# A nanobody against an actinomycete acyl-CoA thioester hydrolase

The target was an acyl-CoA thioester hydrolase from Actinomycetes: MARFTTDVALRWSDMDVFGHVNNNKFMVLLEEARVAMMFDTAEAAGITGFREGVVVARHEVDFLLPVTVPAETRVEVWIERIGNSSFTFAYELFANDKLALKARSVMVPFNTETQRPRRVTAAERDFLERWTD

The starting nanobody, numbered sequentially along its chain: DVQLQASGGGSVQAGGSLRLSCVASQNVEDIFMMGWYRQVPGSQRERVALIGSSLISYAGSVEGRFTISRDNAKNSIYLQMNNLKPEDSAVYYCRAYKGGFYWGQGTQVTVSS

This is the structural model for those sequences.
């Protein structure tokens, strides 16, 4: 099982006037977790294509429990699916050990010269498979 | 481009402490994520700690002993390393992500038994 796990900190200012963390803050946390996962592992595997040419085609987010501050929060990130020209991140965010959010992000590699989607390379596939769950 | 300059390495006996500093050429609040990595000769660089706007992450081998922090006024991140062990000996590198990845030059940490 290869889930990337990271603690995240929420501030009082992340809450809206109704006393719960703003939904937009969670989207920032998911991006930070995804980048943190990719930060170490892609370069070590010689993978450079994700840096300049990956776009998010789709986000799906289920907000399961409202989160208030203070909370001990963490995010788990993994690869759910690897297609020919796409791959899907999956996320679970926990607040005080309760599942508060589930999400998916469909990523599409791009060729920056042609400005068209491109296939996931064999090296990229091998890398992504290390993080499947 | 983000330029990074790491400093604060040195020699210390086991159980000692060191504090690494990394100064960025841009405001650190405008850099999406920064971190510390280390490399022992003959091995790949490994993550030690990461810091973003809300994210802080540590390698398991340093958790509880190392603390990453950010000082926006000094355009710096720090790594406070306590209870150092000989296996912590490595070249330490600062790294940033802002639309691309950027490395600083390394600073040597040597922990003697």

All structures and binding outcomes described here were computed, not measured.

## The helical face and CDR2

After Met33→Lys/Phe101→Ile, the binder showed a large loss in predicted affinity relative to the starting design. Met33 in CDR1 had rested against the target's Glu32, Ala36 and Phe39, and Phe101 in CDR3 against its Phe39 and Arg51. The variant could not be placed reliably. A charge on this largely nonpolar surface and the loss of an aromatic ring were both plausible causes.

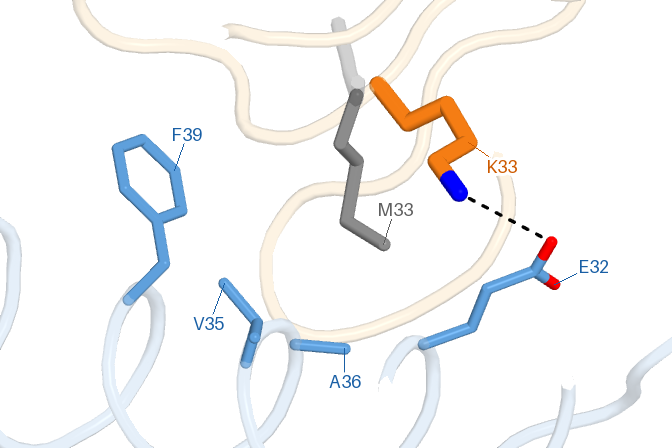
Met33→Lys beside the target's Glu32, Val35, Ala36 and Phe39, with the old side chain gray, the new one orange and target residues blue. Dashes in these pictures mark polar contacts in a single prediction; the text counts only contacts that most of the models share.

Leu50→Asp/Ser54→Pro, both in CDR2, gave a far looser predicted binder than the starting design, again without a trustworthy complex. Leu50 had covered the target's Ala36 and Phe39, while Ser54 had hydrogen-bonded to its Ala9, Lys25 and Glu32. Aspartate is a poor partner for nonpolar side chains, and proline lacks a backbone NH to donate, so either could have been responsible.

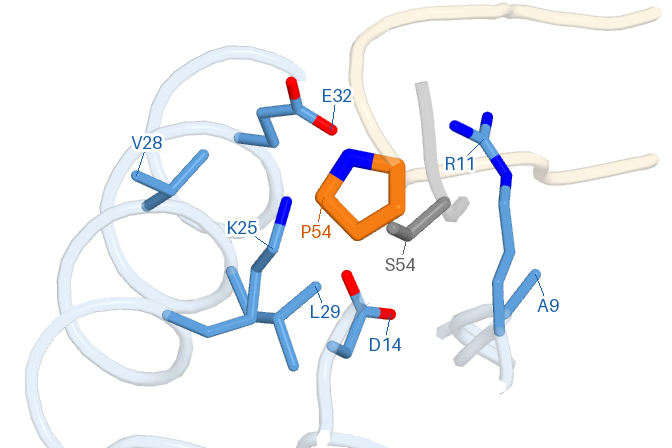
Ser54→Pro near the target's Ala9, Lys25, Leu29 and Glu32.

With Ser54→Phe/Gly100→Leu in place, predicted binding was stronger than at the start, and this design became the current lead. Phe54 kept the backbone hydrogen bonds to the target's Ala9 and Glu32 and laid its ring among Leu10, Asp14, Lys25, Val28 and Leu29. In CDR3, Gly100 had only grazed the target's Arg51, and Leu100 found no lasting partner. The new packing was conspicuous, but the gain could not be assigned to either substitution.

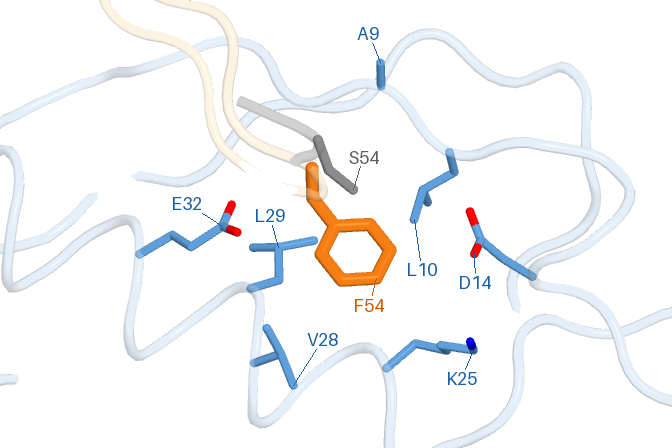
Ser54→Phe among the target's Ala9, Leu10, Asp14, Lys25, Val28, Leu29 and Glu32.

Predicted affinity for the Val28→Ile/Ser53→Ile variant went down from that of the current lead. The binder's position 28, in CDR1, made no persistent contact with either side chain. In CDR2, Ile53 retained the backbone hydrogen bond to the target's Glu32 but lost the one to Arg11. These contacts did not settle which substitution was costly.

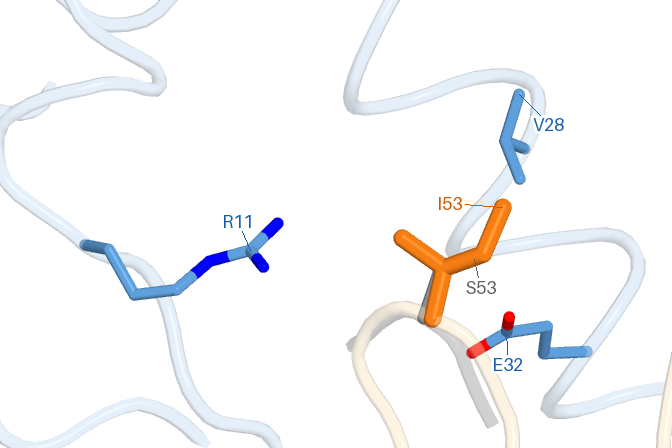
Ser53→Ile near the target's Arg11, Val28 and Glu32.

## CDR2 beside the target's strand

With Ser53→Ile/Leu55→Tyr, modelled affinity fell far below that of the current lead. Both original residues had hydrogen-bonded through their backbones to the target's Glu32, and Leu55 had fitted between that helical residue and Thr6 on a strand. No dependable pose emerged, possibly because the loop could not accommodate both larger side chains.

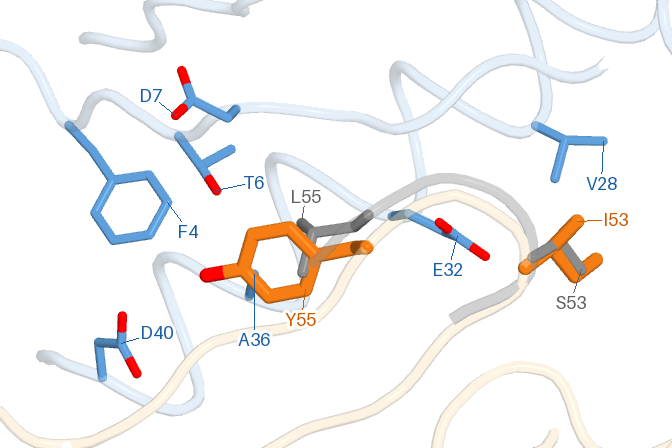
Leu55→Tyr and Ser53→Ile with the target's Thr6, Val28, Glu32, Ala36 and Asp40.

After Leu55→Tyr alone, the binder also showed a large predicted loss against the current lead. The tyrosine gave up leucine's packing with the target's Thr6 and Glu32, lying instead on Ala36 and hydrogen-bonding to Asp40. The binder's Ser53 lost its bond to the target's Arg11. In this background, the new hydrogen bond apparently did not make up for leucine's fit against the strand.

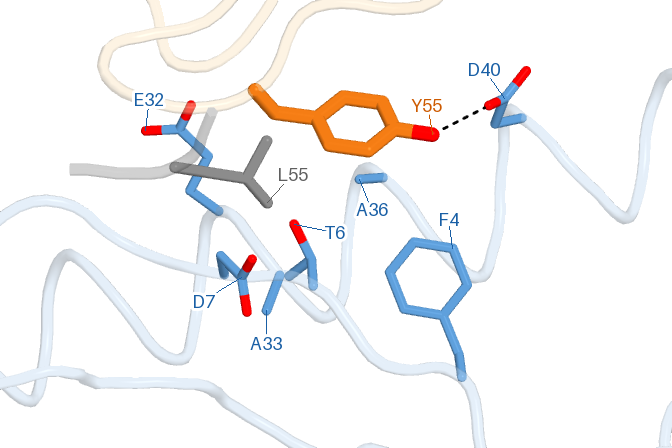
Leu55→Tyr among the target's Thr6, Glu32, Ala36 and Asp40.

## CDR3 over the helix, and CDR2 alongside

Tyr97→Arg, in CDR3, produced a looser predicted binder than the current lead. Tyr97 had lain against the target's Val35, and Arg97 touched both Val35 and Phe39. The arginine found no salt bridge, however, so a flexible, charged side chain probably suited this hydrophobic patch less well than a ring.

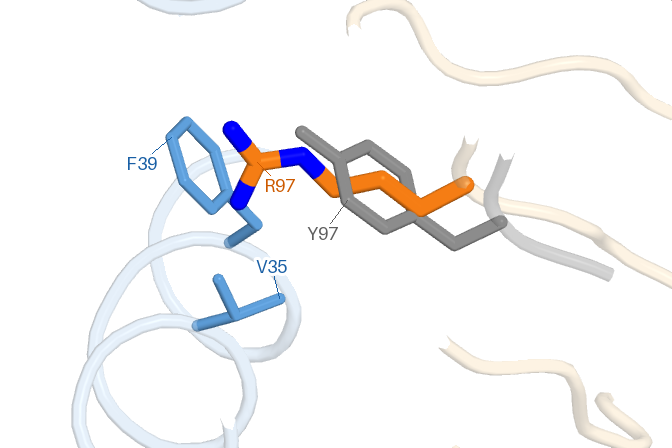
Tyr97→Arg over the target's Val35 and Phe39.

With Leu55→Tyr/Arg95→Gly in place, computed binding was weaker than for the current lead. This time Tyr55 hydrogen-bonded to the target's Thr6 and packed against Thr6, Val8, Glu32 and Ala36. In CDR3, Gly95 gave up arginine's salt bridge to the target's Glu43 and most of its contact with Phe39, while the binder's Phe32, Phe101 and Trp103 gained packing along the helix. The loss was smaller than with tyrosine alone, hinting that Gly95 helped.

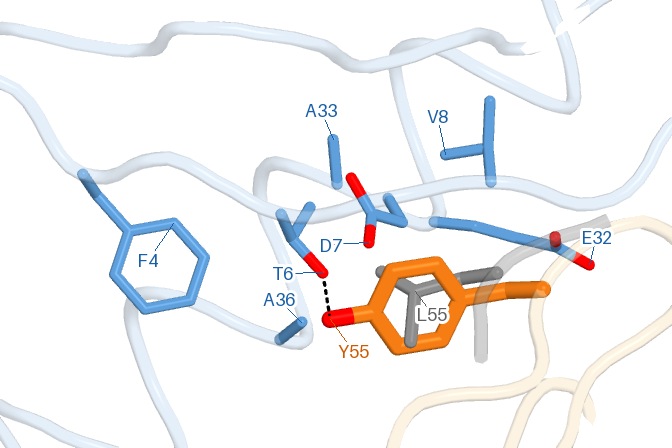
Leu55→Tyr beside the target's Thr6, Val8, Glu32 and Ala36.

Predicted affinity for the Ser53→Ile/Arg95→Gly variant went up, and it became the current lead, retaining Phe54 and Leu100. Ile53 lost serine's backbone bond to the target's Arg11 but packed against its Val28. Although the salt bridge from position 95 was gone, the binder's Phe32 reached the target's Val28, and Phe101 reached Val35 and Met38. Removing the long arginine may have let these rings settle onto the helix, though neither substitution was tested alone.

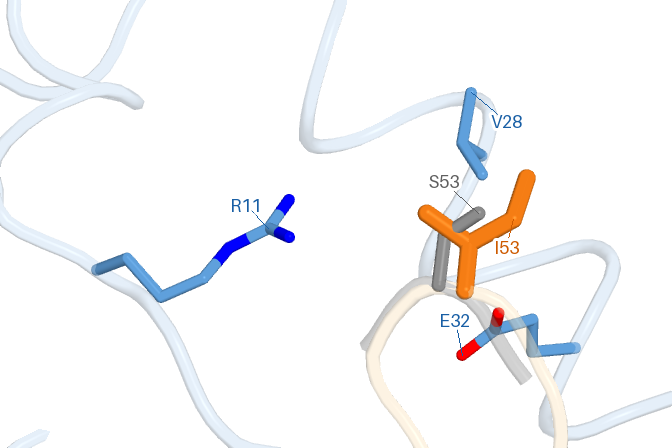
Ser53→Ile with the target's Arg11, Val28 and Glu32.

With Phe54→Glu/Tyr97→Ser, expected affinity fell steeply from that of the current lead. Glu54 formed salt bridges with the target's Arg11 and Lys25, but sat near the like charge of Asp14 and lacked phenylalanine's backbone bond to Ala9. Ser97 still touched the target's Phe39 but no longer Val35, and the binder's Phe32, Met33 and Leu55 each lost some packing. The new salt bridges seemed unable to offset these combined losses.

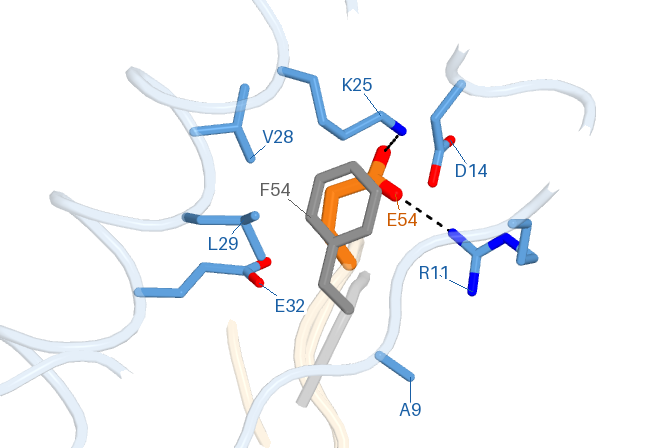
Phe54→Glu among the target's Ala9, Arg11, Asp14 and Lys25.

After Leu55→Tyr, now in the background of Ile53 and Gly95, the binder showed predicted parity with the current lead, which was kept. Tyr55 preserved leucine's contacts, added a hydrogen bond to the target's Thr6 and extended to Val8 and Ala36. Next door, Phe54 lost its backbone bond to the target's Ala9 and its packing with Leu10 and Glu32. Gains and losses may have cancelled, and tyrosine's cost evidently depended on the rest of the binder.

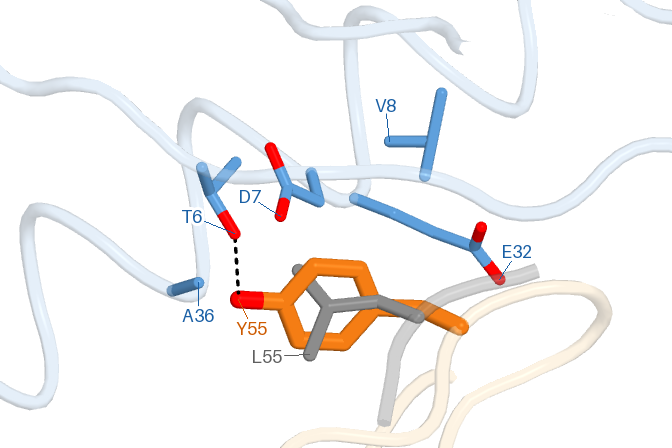
Leu55→Tyr against the target's Thr6, Val8, Glu32 and Ala36.

## The hydrophobic patch and its charged rim

Ile53→Leu/Phe101→Trp made a looser predicted binder than the current lead. Leu53 recovered the backbone bond to the target's Arg11 but left Val28. Trp101 kept phenylalanine's contacts with the target's Val35 and Phe39 while losing Met38 and Glu43, and the binder's Phe32 and Met33 also shed packing. The bulkier ring may have held the binder off the helix, although Leu53 could share the blame.

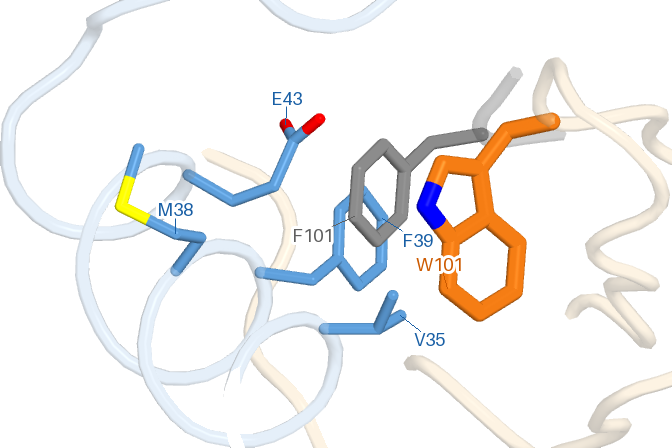
Phe101→Trp over the target's Val35, Met38, Phe39 and Glu43.

With Phe32→Arg/Leu100→Lys in place, modelled binding was about the same as for the current lead, and neither substitution was carried forward. In CDR1, Arg32 gained a salt bridge to the target's Glu31 but lost phenylalanine's contact with Val35. Lys100 added a salt bridge to the target's Glu52, which Leu100 had been touching in the current lead. Meanwhile the binder's Met33 left the target's Phe39, and its Tyr37 lost a hydrogen bond to Asp40. The charge pairs apparently only balanced what was surrendered.

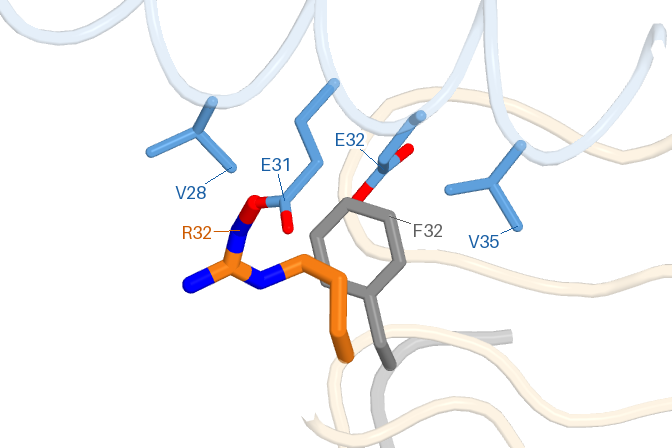
Phe32→Arg beside the target's Val28, Glu31, Glu32 and Val35.

Predicted affinity for the Met33→Leu/Leu55→Phe variant dropped far below that of the current lead. Leu33 held the target's Val35 and Phe39 but not Glu32 or Ala36, perhaps because a branched side chain could not follow the helix as methionine had. Phe55 exchanged the target's Thr6 for Val8 and lost the backbone bond to Glu32. Both substitutions preserved hydrophobicity, which pointed to shape as the problem.

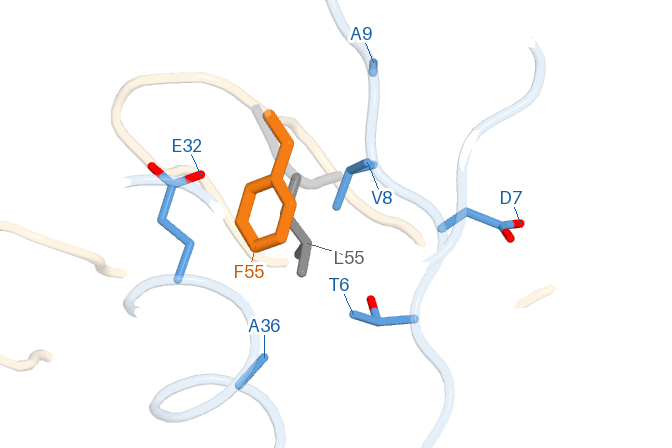
Leu55→Phe near the target's Thr6, Val8, Glu32 and Ala36.

## The CDR2 tip near the target's Lys25

With Ile53→Val/Phe54→Glu, computed affinity stayed about where it was, and the current lead was unchanged. Val53 reproduced isoleucine's contacts with the target's Val28 and Glu32. Glu54 again traded the Ala9 backbone bond and much of the ring's packing for salt bridges to the target's Arg11 and Lys25, close to Asp14. Since glutamate was tolerated here, Tyr97→Ser became the likelier cause of the earlier steep loss.

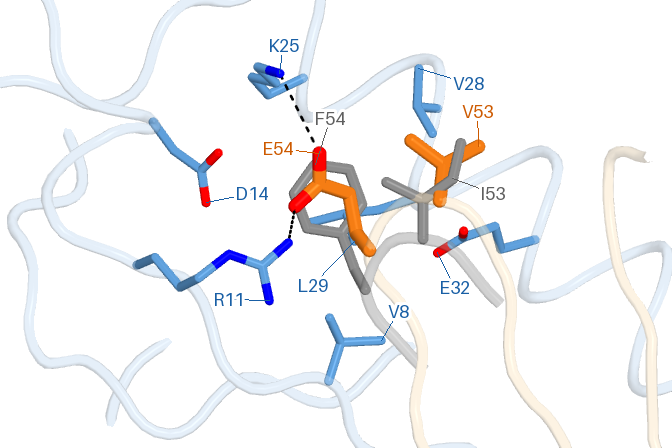
Phe54→Glu and Ile53→Val among the target's Arg11, Asp14, Lys25, Val28, Leu29 and Glu32.

After Phe54→Ser, which restored the original residue, the binder showed a predicted gain over the current lead and replaced it. Serine gave up the ring's broad packing, kept the backbone bonds to the target's Ala9 and Glu32, and added side-chain hydrogen bonds to Lys25 and Glu32. A small hydroxyl seemed to suit these charged neighbours better. This also suggested that Leu100 had driven the earlier gain made with Phe54, although the background had since changed.

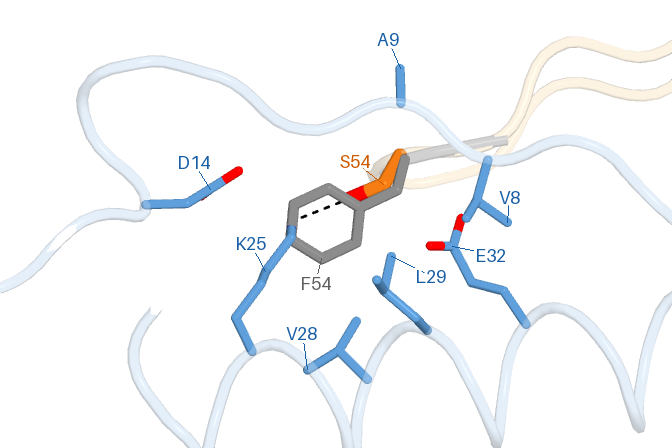
Phe54→Ser near the target's Ala9, Lys25 and Glu32.

## What the target wants from a binder

The best design carried Ser53→Ile/Arg95→Gly/Gly100→Leu. It had a confidently modelled interface and was predicted to bind far better than the starting nanobody.

Its sequence was: DVQLQASGGGSVQAGGSLRLSCVASQNVEDIFMMGWYRQVPGSQRERVALIGISLISYAGSVEGRFTISRDNAKNSIYLQMNNLKPEDSAVYYCGAYKGLFYWGQGTQVTVSS

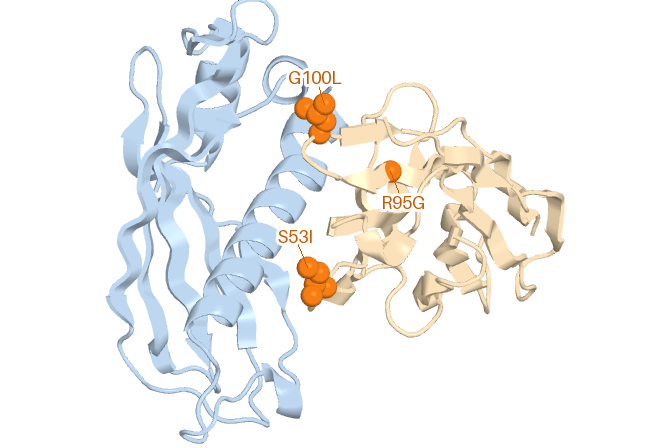
The whole final complex, with the target pale blue, the binder pale orange and side chains that differ from the start shown as orange spheres.

The predictions favored close nonpolar cover over the target's Val35, Ala36, Met38 and Phe39, supplied by the binder's Met33, Leu50, Tyr97 and Phe101, with Phe32 alongside. Glycine at 95 appeared to leave room for that packing. At the edge, Leu100 lay against the target's Arg51 and Glu52, and the framework's Tyr37 and Arg47, never varied, held the target's Asp40.

In CDR2, the predictions favored a backbone able to hydrogen-bond to the target's Glu32 and Ala9. The preferred side chains were a β-branched one at 53 against the target's Val28, serine at 54 beside its Lys25, and leucine at 55 against its Thr6.

Designs that put charge on the hydrophobic patch, proline at 54, or other residues at 33, 97 or 101 were all predicted to bind more weakly, though most carried paired substitutions. Aromatic residues at 55 at best broke even, and added salt bridges brought no predicted gain in any design that made them.